Engineer: The site on this bacterial protein, a putative PIN family toxin from a toxin-antitoxin system, mixes acidic, basic and hydrophobic side chains across helices and loops. How does an antibody Fv satisfy the charges while covering the nonpolar surface?

The target is: MLRIVIDTNIWIRALLGGKVTLPVLRAWQTGKFQVVVSQPLLDELDKVWQRPRLKNRINAEHAVILLEQLNWRGIMVEPTTIPPRCRDPKDHPD

The starting design is: VH: EVQLQQSGAELVKPGASVKLSCKASGYTFTNYFIHWVKQRPGQGLEWIGLIYPRSGIEYYNEKFKTRATLTVDKSSSTAYMQLSSLTSEDSAVYYCARGSLDEDSSLFDVWGTGTTVTVSS VL: QIVLTQSPALMAASPGEKVTITCSVSSSLVSSYFHWYQQKSETSPKPWIYGASNLASGVPIRFSGSGSGTSYSLTISSLEAEDAATYYCQQTFSGSFTFGGGTKLEIK

This is the structural model for those sequences.
């Protein structure tokens, strides 16, 4: 079974109903591949979808269910196997 | 039969808190969202927030976020809403409602009987 | 925040008349997230029409719903006395799951 890492912004676009990202979400929901997650990724997704600009465009039931599905069905790995968010100017000079 | 049975009327003083209950029966409590809705006399419906009983995850209307707290007790299939710092504007009927999973529409397909809260000095 | 504006706020009509009430939405919706509820005096709201056009269980076929995007309507083809109620529209598309202000329908 194929295992992939999906970035937070792809999940957000799926929750917004983006035409490119919906097929990816559907393929995961129907078991075409497995998703690798980490706690930092899930925490980031939970924070990002609730930002004022996004929460008025996202169904809150759908967001809560997605987070729960990722937590239950995702393959949890250590943070060192998922790239940190190193492009945030606050986080690093990396 | 799917039912949401709400607690009885409350008479409270300004500044106090109230905790309302909503007991579910006739379905698997943890599979459905519970929403809370406010209706002031002669006025429309205002959504307060939701809770997912399986996880306890909550999400609120910004208007209520600092004063409302949603919780569940899975063992008794009961949802609760606590509302604090009450004012006369909080005098209303409060409903719980179940979010439908049909077609992911989030229709409020079952409503509780409502609890009247009266805030008076 | 998505705002729903119902029109009219109050109306009266005679038995047998065709009645149409409307709900305007401040931004376009997918119609599956648009719903109508009926509320009679001293009772809880009941789901009435869901996904803009689907009748809830037990709703008489004289009721219909239509619309898409920013404009939705509820129509009663031949008004009956039991239809006197307040009707609320709702969006569940996003955010705070807002309701319209209601249309109170009375029998003349």
């Amino acid at each position: 079974m194929l295992r992939i890492v999906i970035d937070t912004n792809i999940w957000i676009r799926a929750l917004l109903g983006g035409k490119v990202t919906l097929p990816v979400l559907r393929a995961w929901q129907t078991g075409k591949f497995q998703v690798v997650v980490s706690q930092p990724l899930l925490d980031e997704l939970d924070k990002v979808w609730q930002r004022p600009r996004l929460k008025n465009r996202i169904n809150a039931e759908h967001a809560v269910i997605l987070l729960e599905q990722l937590n239950w069905r995702g393959i949890m790995v250590e943070p060192t196997t998922i790239p940190p968010r190193c492009r945030d100017p606050k986080d690093h000079p990396d | 039969e799917v039912q949401l049975q709400q607690s009885g009327a409350e008479l409270v003083k300004p500044g106090a808190s109230v905790k309302l209950s909503c007991k579910a029966s006739g379905y698997t409590f943890t599979n459905y969202f519970i929403h809370w809705v406010k209706q002031r006399p002669g006025q429309g419906l205002e959504w307060i927030g939701l809770i997912y009983p399986r996880s306890g995850i909550e999400y609120y209307n910004e208007k209520f976020k600092t004063r409302a707290t949603l919780t569940v007790d899975k063992s008794s299939s009961t949802a609760y809403m606590q509302l604090s710092s009450l004012t006369s504007e909080d005098s209303a009927v409060y409903y719980c409602a179940r979010g439908s999973l049909d077609e992911d529409s989030s229709l409020f397909d079952v409503w509780g009987t409502g609890t009247t809260v009266t805030v008076s000095s | 925040q998505i705002v729903l504006t119902q029109s009219p706020a109050l109306m009266a009509a005679s038995p047998g008349e065709k009645v149409t009430i409307t709900c305007s939405v401040s931004s376009s919706l997918v119609s599956s997230y648009f719903h109508w509820y009926q509320q009679k005096s001293e009772t809880s709201p009941k789901p009435w029409i869901y996904g803009a056009s689907n009748l809830a269980s037990g709703v008489p076929i004289r009721f219909s719903g239509s619309g898409s995007g920013t404009s939705y309507s509820l129509t009663i083809s031949s008004l009956e006395a039991e239809d006197a109620a307040t009707y609320y529209c709702q969006q569940t598309f996003s955010g705070s799951f807002t309701f319209g202000g209601g249309t109170k329908l009375e029998i003349k």

Analyst: We can follow it through the mutations, though all structures and outcomes here are computed and none is measured. Numbering is sequential along each chain. H: and L: mark the antibody's heavy and light chains, and residues without a prefix are the target's. At the start, the heavy chain covers the helix bearing E61, V64, I65 and E68, while CDR-L3 follows the stretch from K55 to N59.

Engineer: What happens with H:F33→R and L:Y33→V together?

Analyst: Predicted binding is greatly reduced. Originally H:F33, in CDR-H1, lies against E61, V64 and I65, and L:Y33, in CDR-L1, against H62. The mutant cannot be placed reliably, so its contacts are unknown. Losing either aromatic ring could be responsible.

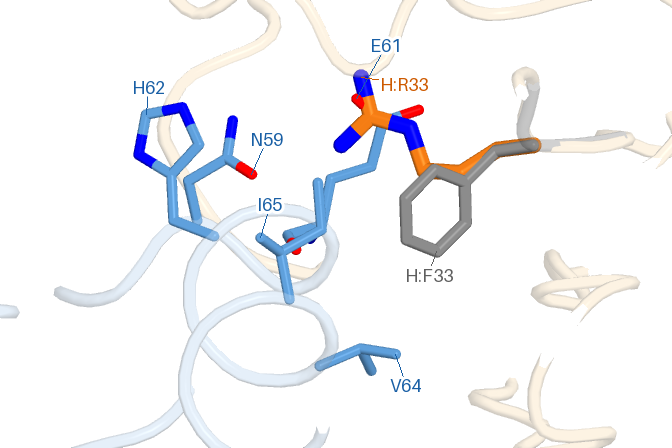
H:F33→R is overlaid on the earlier pose near E61, V64 and I65, with the old side chain gray, the new one orange and target residues blue. In every panel, a dashed line is a polar contact in that particular model; the text follows the consensus of the predictions, so the two can differ.

Engineer: And L:Y33→I alone?

Analyst: It scores below the starting design, again with an uncertain binding geometry. A short, branched side chain may not replace the broad face that tyrosine offers H62.

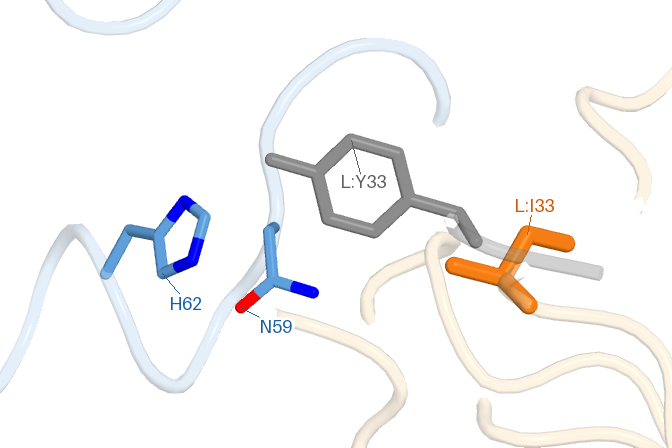
L:Y33→I is shown with target N59 and H62.

Engineer: What about L:S94→G with L:S96→D, in CDR-L3?

Analyst: Computed binding goes up sharply, making this the best design so far. The serine at L:94 rested against N56, whereas glycine only skims K55 through I58. L:96 had no persistent partner and now forms a salt bridge with K55. H:Y59 also gains a hydrogen bond to K55, and H:I57 and H:S106 gain contact with E68 and E61. Charge pairing and a more adaptable backbone are both plausible causes, but this design cannot separate them.

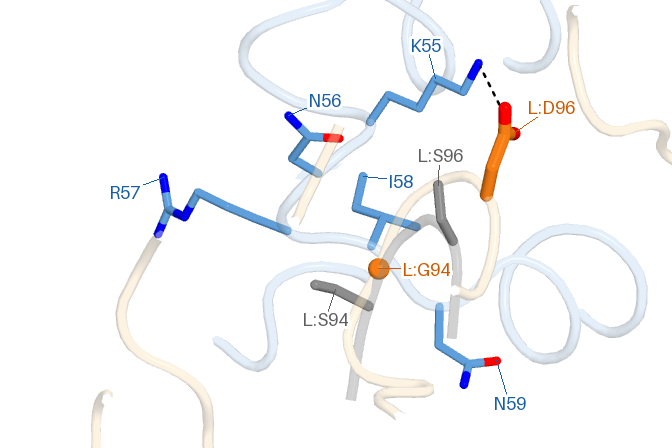
L:S94→G and L:S96→D are shown with target K55 through N59.

Engineer: From that design, what does L:G94→Y do?

Analyst: The modelled interaction gets much weaker. The ring leans on N56 and R57, which glycine only grazed, but in CDR-H3, H:D104 loses H62 and H:S106 loses its close fit against E61. The added bulk may shift the antibody enough to loosen contacts elsewhere.

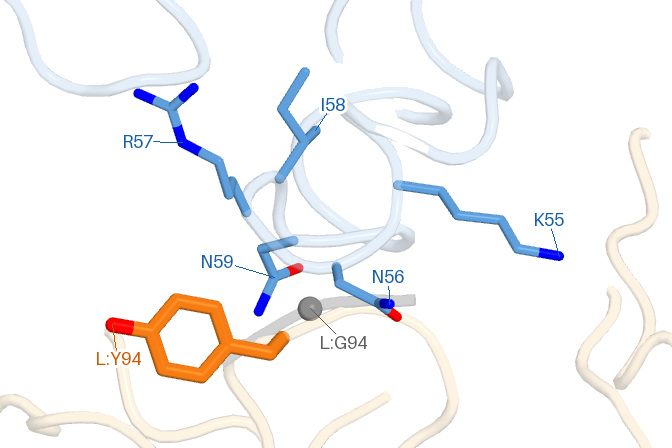
L:G94→Y is shown with target K55 through N59.

Engineer: Suppose we combine H:L101→V and L:G94→S.

Analyst: That is far inferior by the score. H:101, in CDR-H3, has no lasting target contact with either side chain. The restored serine touches N56 and hydrogen-bonds to its backbone, yet the H:D104 backbone bond to H62 goes, along with packing of H:Y52 against I65 and H:S106 against E61. This fits a preference for glycine at L:94, although the valine could contribute.

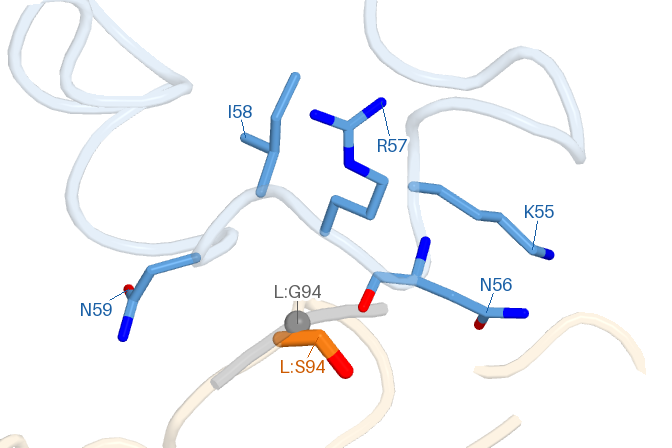
L:G94→S is shown with target K55 through N59.

Engineer: How does H:H35→Y fare alongside L:D96→Y?

Analyst: It scores far below the best design so far, and no dependable complex emerges. The mutations remove the CDR-H1 histidine that hydrogen-bonds to E61 and the aspartate paired with K55. Either loss, or crowding by the new rings, might explain it.

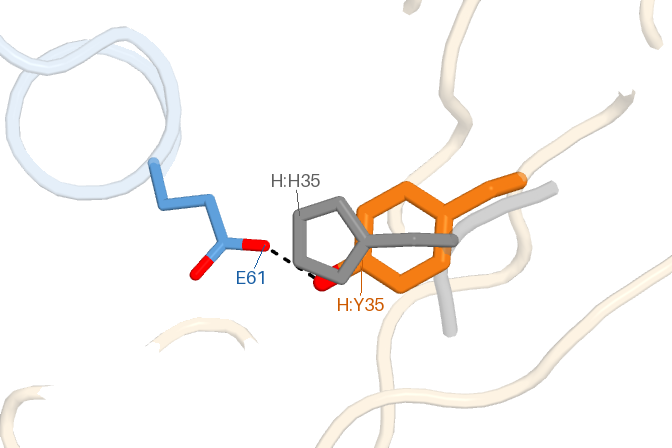
H:H35→Y is shown with target E61.

Engineer: What about L:D96→E?

Analyst: Predicted binding is essentially unchanged. Glutamate keeps the salt bridge with K55, though H:Y59 loses its hydrogen bond to that lysine. The flexible lysine apparently accommodates either length of acid. Aspartate stays.

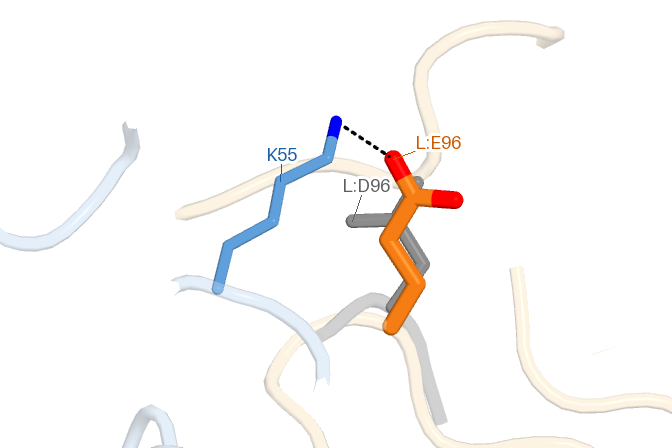
L:D96→E is shown with target K55.

Engineer: And next door, L:G95→P?

Analyst: Computed binding goes down steeply. The glycine makes backbone-to-backbone hydrogen bonds with K55 and I58, while the proline design has no trustworthy placement. Proline lacks an amide hydrogen and restricts the backbone, so it probably cannot reproduce that pairing.

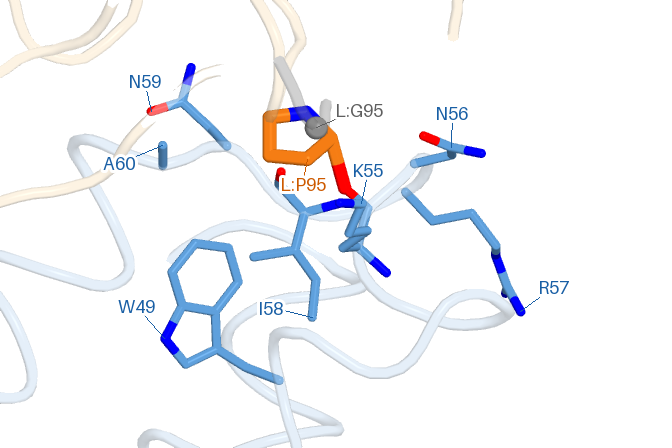
L:G95→P is shown with target W49 and K55 through A60.

Engineer: Turning to CDR-H2, what does H:I57→R do?

Analyst: The modelled interaction gets stronger, and this becomes the best design so far. Isoleucine lay against V64 and E68. Arginine keeps the V64 contact and reaches D46 for a salt bridge, as suits a long carbon chain with a charged tip. That seems to outweigh losing the H:R54 salt bridge to E68 and the contacts of H:S55 with E68 and L:I2 with N56.

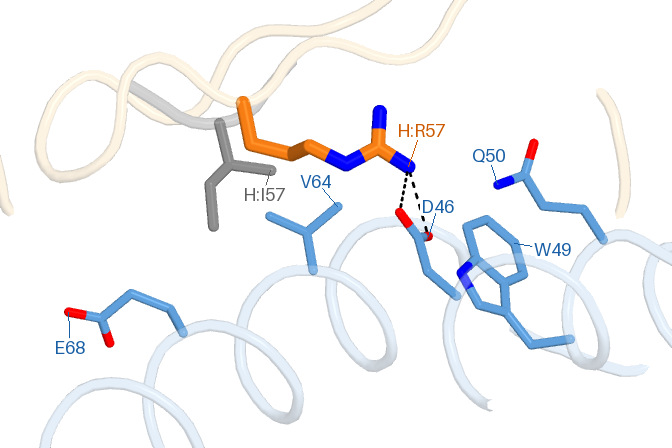
H:I57→R is shown with target D46, W49, Q50, V64 and E68.

Engineer: With that arginine in place, what about H:S100→H in CDR-H3?

Analyst: It scores about level. Serine only brushes E61, and histidine finds no consistent partner, so there seems little to gain or lose. Serine is kept.

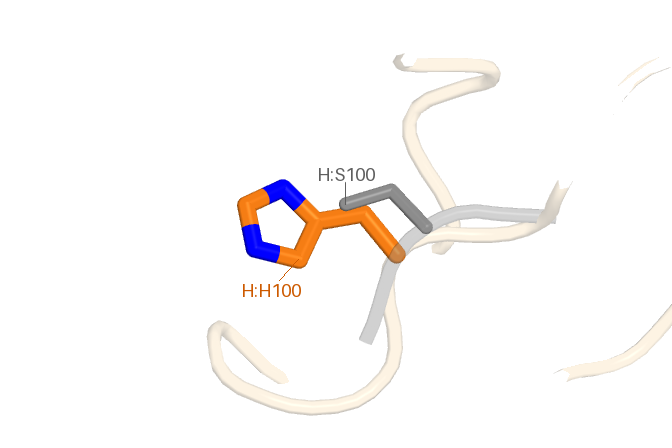
H:S100→H is shown with no target residue near enough to draw.

Engineer: Does H:F33→Y make a difference?

Analyst: Predicted binding is reduced by a wide margin. Phenylalanine fits against E61, V64 and I65, but with tyrosine the arrangement of the complex is unresolved. The site may lack room, or a polar partner, for the extra hydroxyl.

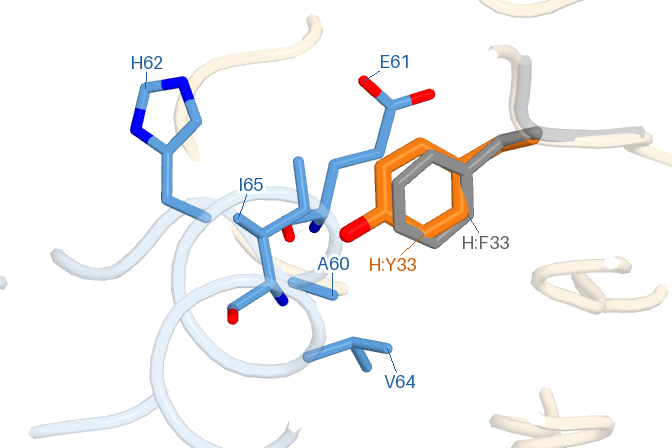
H:F33→Y is overlaid on the earlier pose near target A60, E61, H62, V64 and I65.

Engineer: What happens with H:S106→L, in CDR-H3?

Analyst: It is inferior by the score. Serine hydrogen-bonds to N59 and E61, while leucine merely rests against E61. H:D104 also loses H62, and L:F93 loses R57. New backbone bonds from H:E103 to H62 and L:F93 to N59, plus L:F97 contact with E61, apparently do not compensate. A small hydroxyl seems better suited to these polar neighbours.

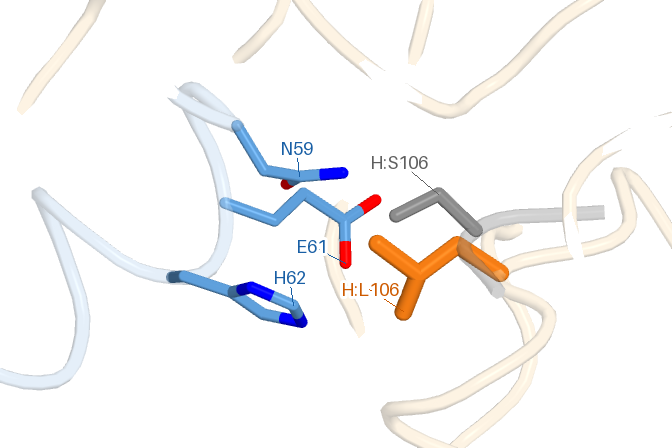
H:S106→L is shown with target N59, E61 and H62.

Engineer: And H:Y52→V together with L:F93→Q?

Analyst: Computed binding goes down. In CDR-H2, tyrosine covered V64, I65 and E68, whereas valine hardly reaches V64 and E68. In CDR-L3, glutamine keeps the backbone bond to N59 but drops the ring's contact with R57. H:R54 and H:S55 gain polar bonds to E68 and H:L50 meets V64, but H:F33 loses V64 and H:R57 loses D46. Neither mutation can be blamed individually.

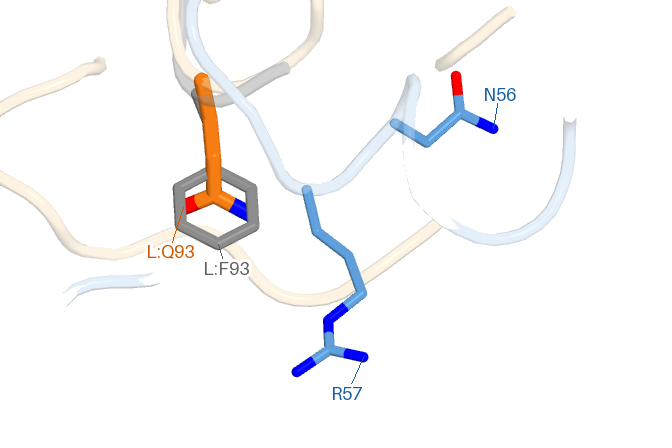
L:F93→Q is shown with target N56 and R57.

Engineer: What about H:S55→D, in CDR-H2?

Analyst: It is superior by the score and takes over as the best design so far. Serine scarcely met E68, and aspartate sits against it. Two adjacent acids would normally repel, so that contact does not explain the gain. Farther away, L:Y33 now touches G18 and hydrogen-bonds to its backbone, and L:F93 meets G17, suggesting the benefit may come from a shift in the overall fit.

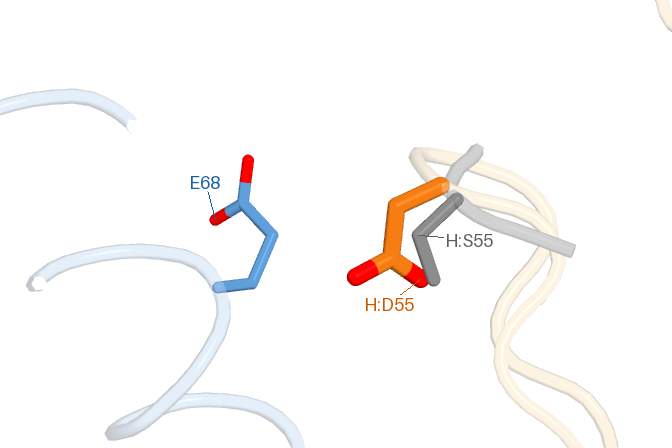
H:S55→D is shown with target E68.

Engineer: Carrying that forward, how does L:T92→K do?

Analyst: The modelled interaction gets far weaker. This CDR-L3 threonine hydrogen-bonds to N59 through its backbone, and the lysine design cannot be positioned with any certainty. Lysine has the same backbone groups, so its long, charged side chain may be disturbing the loop or its neighbours.

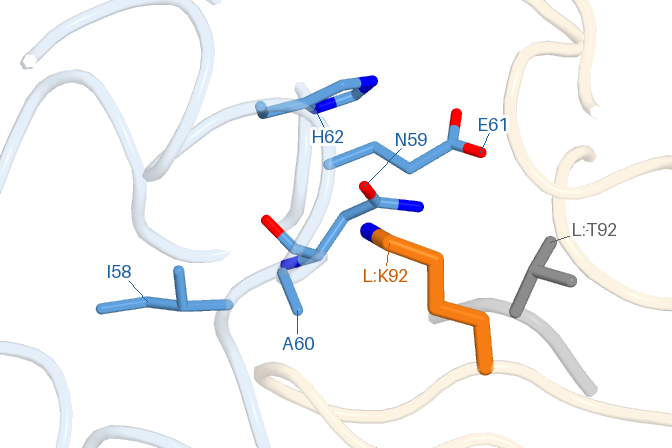
L:T92→K is overlaid on the earlier pose near target I58 through H62.

Engineer: What does H:F33→L give?

Analyst: It scores far below the best design so far. Leucine still contacts E61, V64 and I65, and H:R57 picks up L67, but the light chain loses G17 and G18. Taken with the tyrosine result, this suggests that phenylalanine's exact shape matters beyond its hydrophobicity.

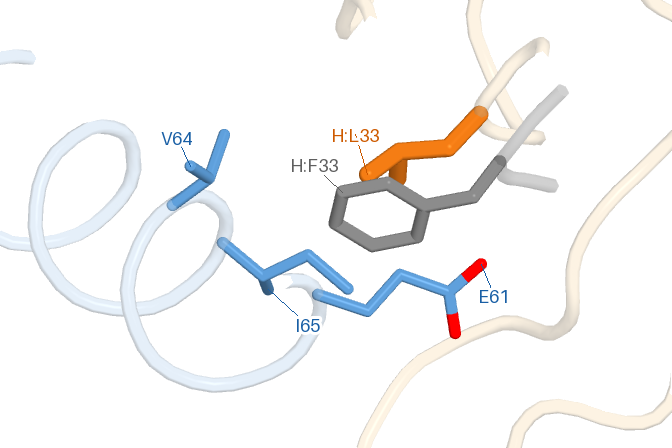
H:F33→L is shown with target E61, V64 and I65.

Engineer: And H:H35→N?

Analyst: Predicted binding is strongly reduced. Histidine both sits against E61 and hydrogen-bonds to it, while the asparagine design yields no reliable geometry. Asparagine can donate a hydrogen bond too, so histidine's particular reach and shape probably count.

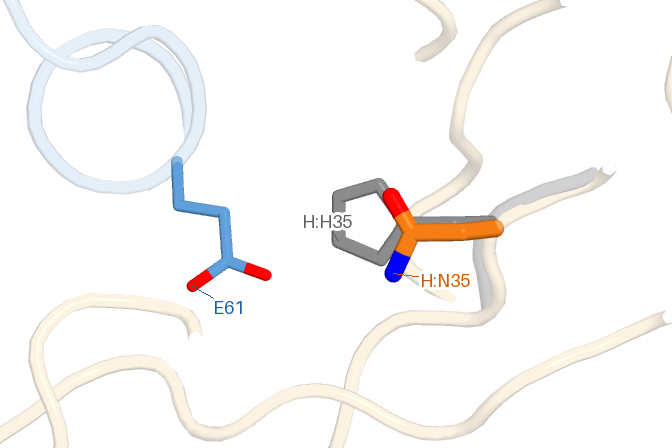
H:H35→N is overlaid on the earlier pose near target E61.

Engineer: What about L:G95→F?

Analyst: Computed binding goes down a long way. The ring gains contact with W49, K55 and A60, and the backbone bond to K55 survives, but the one to I58 is lost. H:R54 and H:D55 also leave E68, and H:Y59 leaves A60. As with proline, a side chain here seems to obstruct the close backbone pairing that glycine allows.

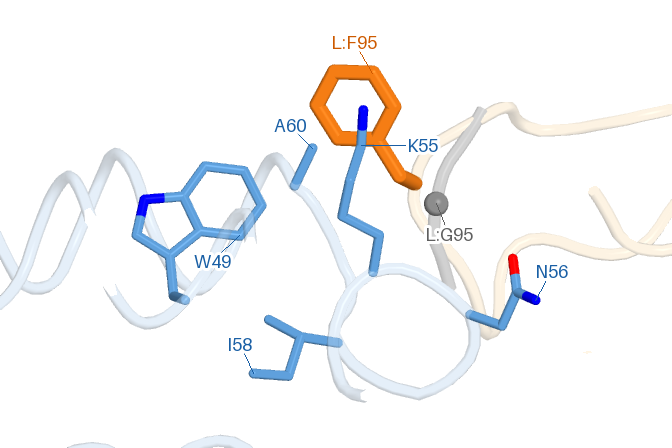
L:G95→F is shown with target W49, K55, N56, I58 and A60.

Engineer: Which design is best overall?

Analyst: The one carrying L:S94→G, L:S96→D, H:I57→R and H:S55→D. It scores far above the start, and its interface is predicted with confidence.

Its sequence is: VH: EVQLQQSGAELVKPGASVKLSCKASGYTFTNYFIHWVKQRPGQGLEWIGLIYPRDGREYYNEKFKTRATLTVDKSSSTAYMQLSSLTSEDSAVYYCARGSLDEDSSLFDVWGTGTTVTVSS VL: QIVLTQSPALMAASPGEKVTITCSVSSSLVSSYFHWYQQKSETSPKPWIYGASNLASGVPIRFSGSGSGTSYSLTISSLEAEDAATYYCQQTFGGDFTFGGGTKLEIK

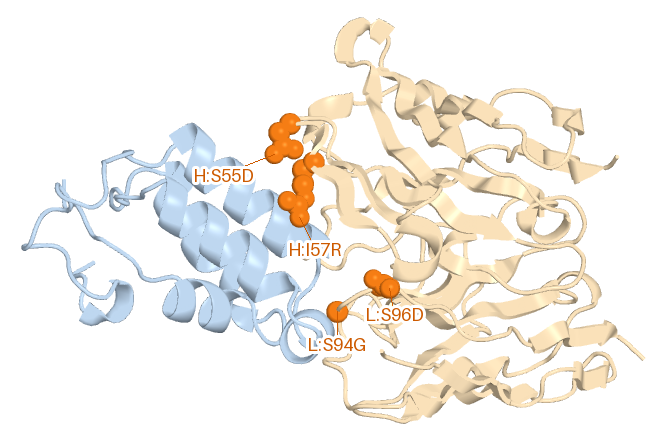
The final complex shows the target in pale blue, the binder in pale orange and the side chains changed from the start as orange spheres.

Engineer: So what does this target want from a binder?

Analyst: Around E61, V64 and I65, the predictions favor phenylalanine at H:33, histidine at H:35 and a small hydrogen-bonding serine at H:106. They favor tyrosine at L:33, beside H62 and G18. The rings at H:52 and L:93 also look worth keeping, though they were only replaced together.

Along K55 to N59, they favor close backbone contact, with glycine at L:94 and L:95 and threonine at L:92. At L:96, either acid can pair with K55, although that salt bridge's own contribution is not isolated. Arginine at H:57 suits both V64 and D46, and aspartate at H:55 is favored for less clear reasons.

The models argue against bulk or proline at the CDR-L3 glycines, a hydrophobic replacement for H:S106, and even conservative substitutions at H:33 and H:35. A new local contact is a poor trade when it loosens the rest of the interface.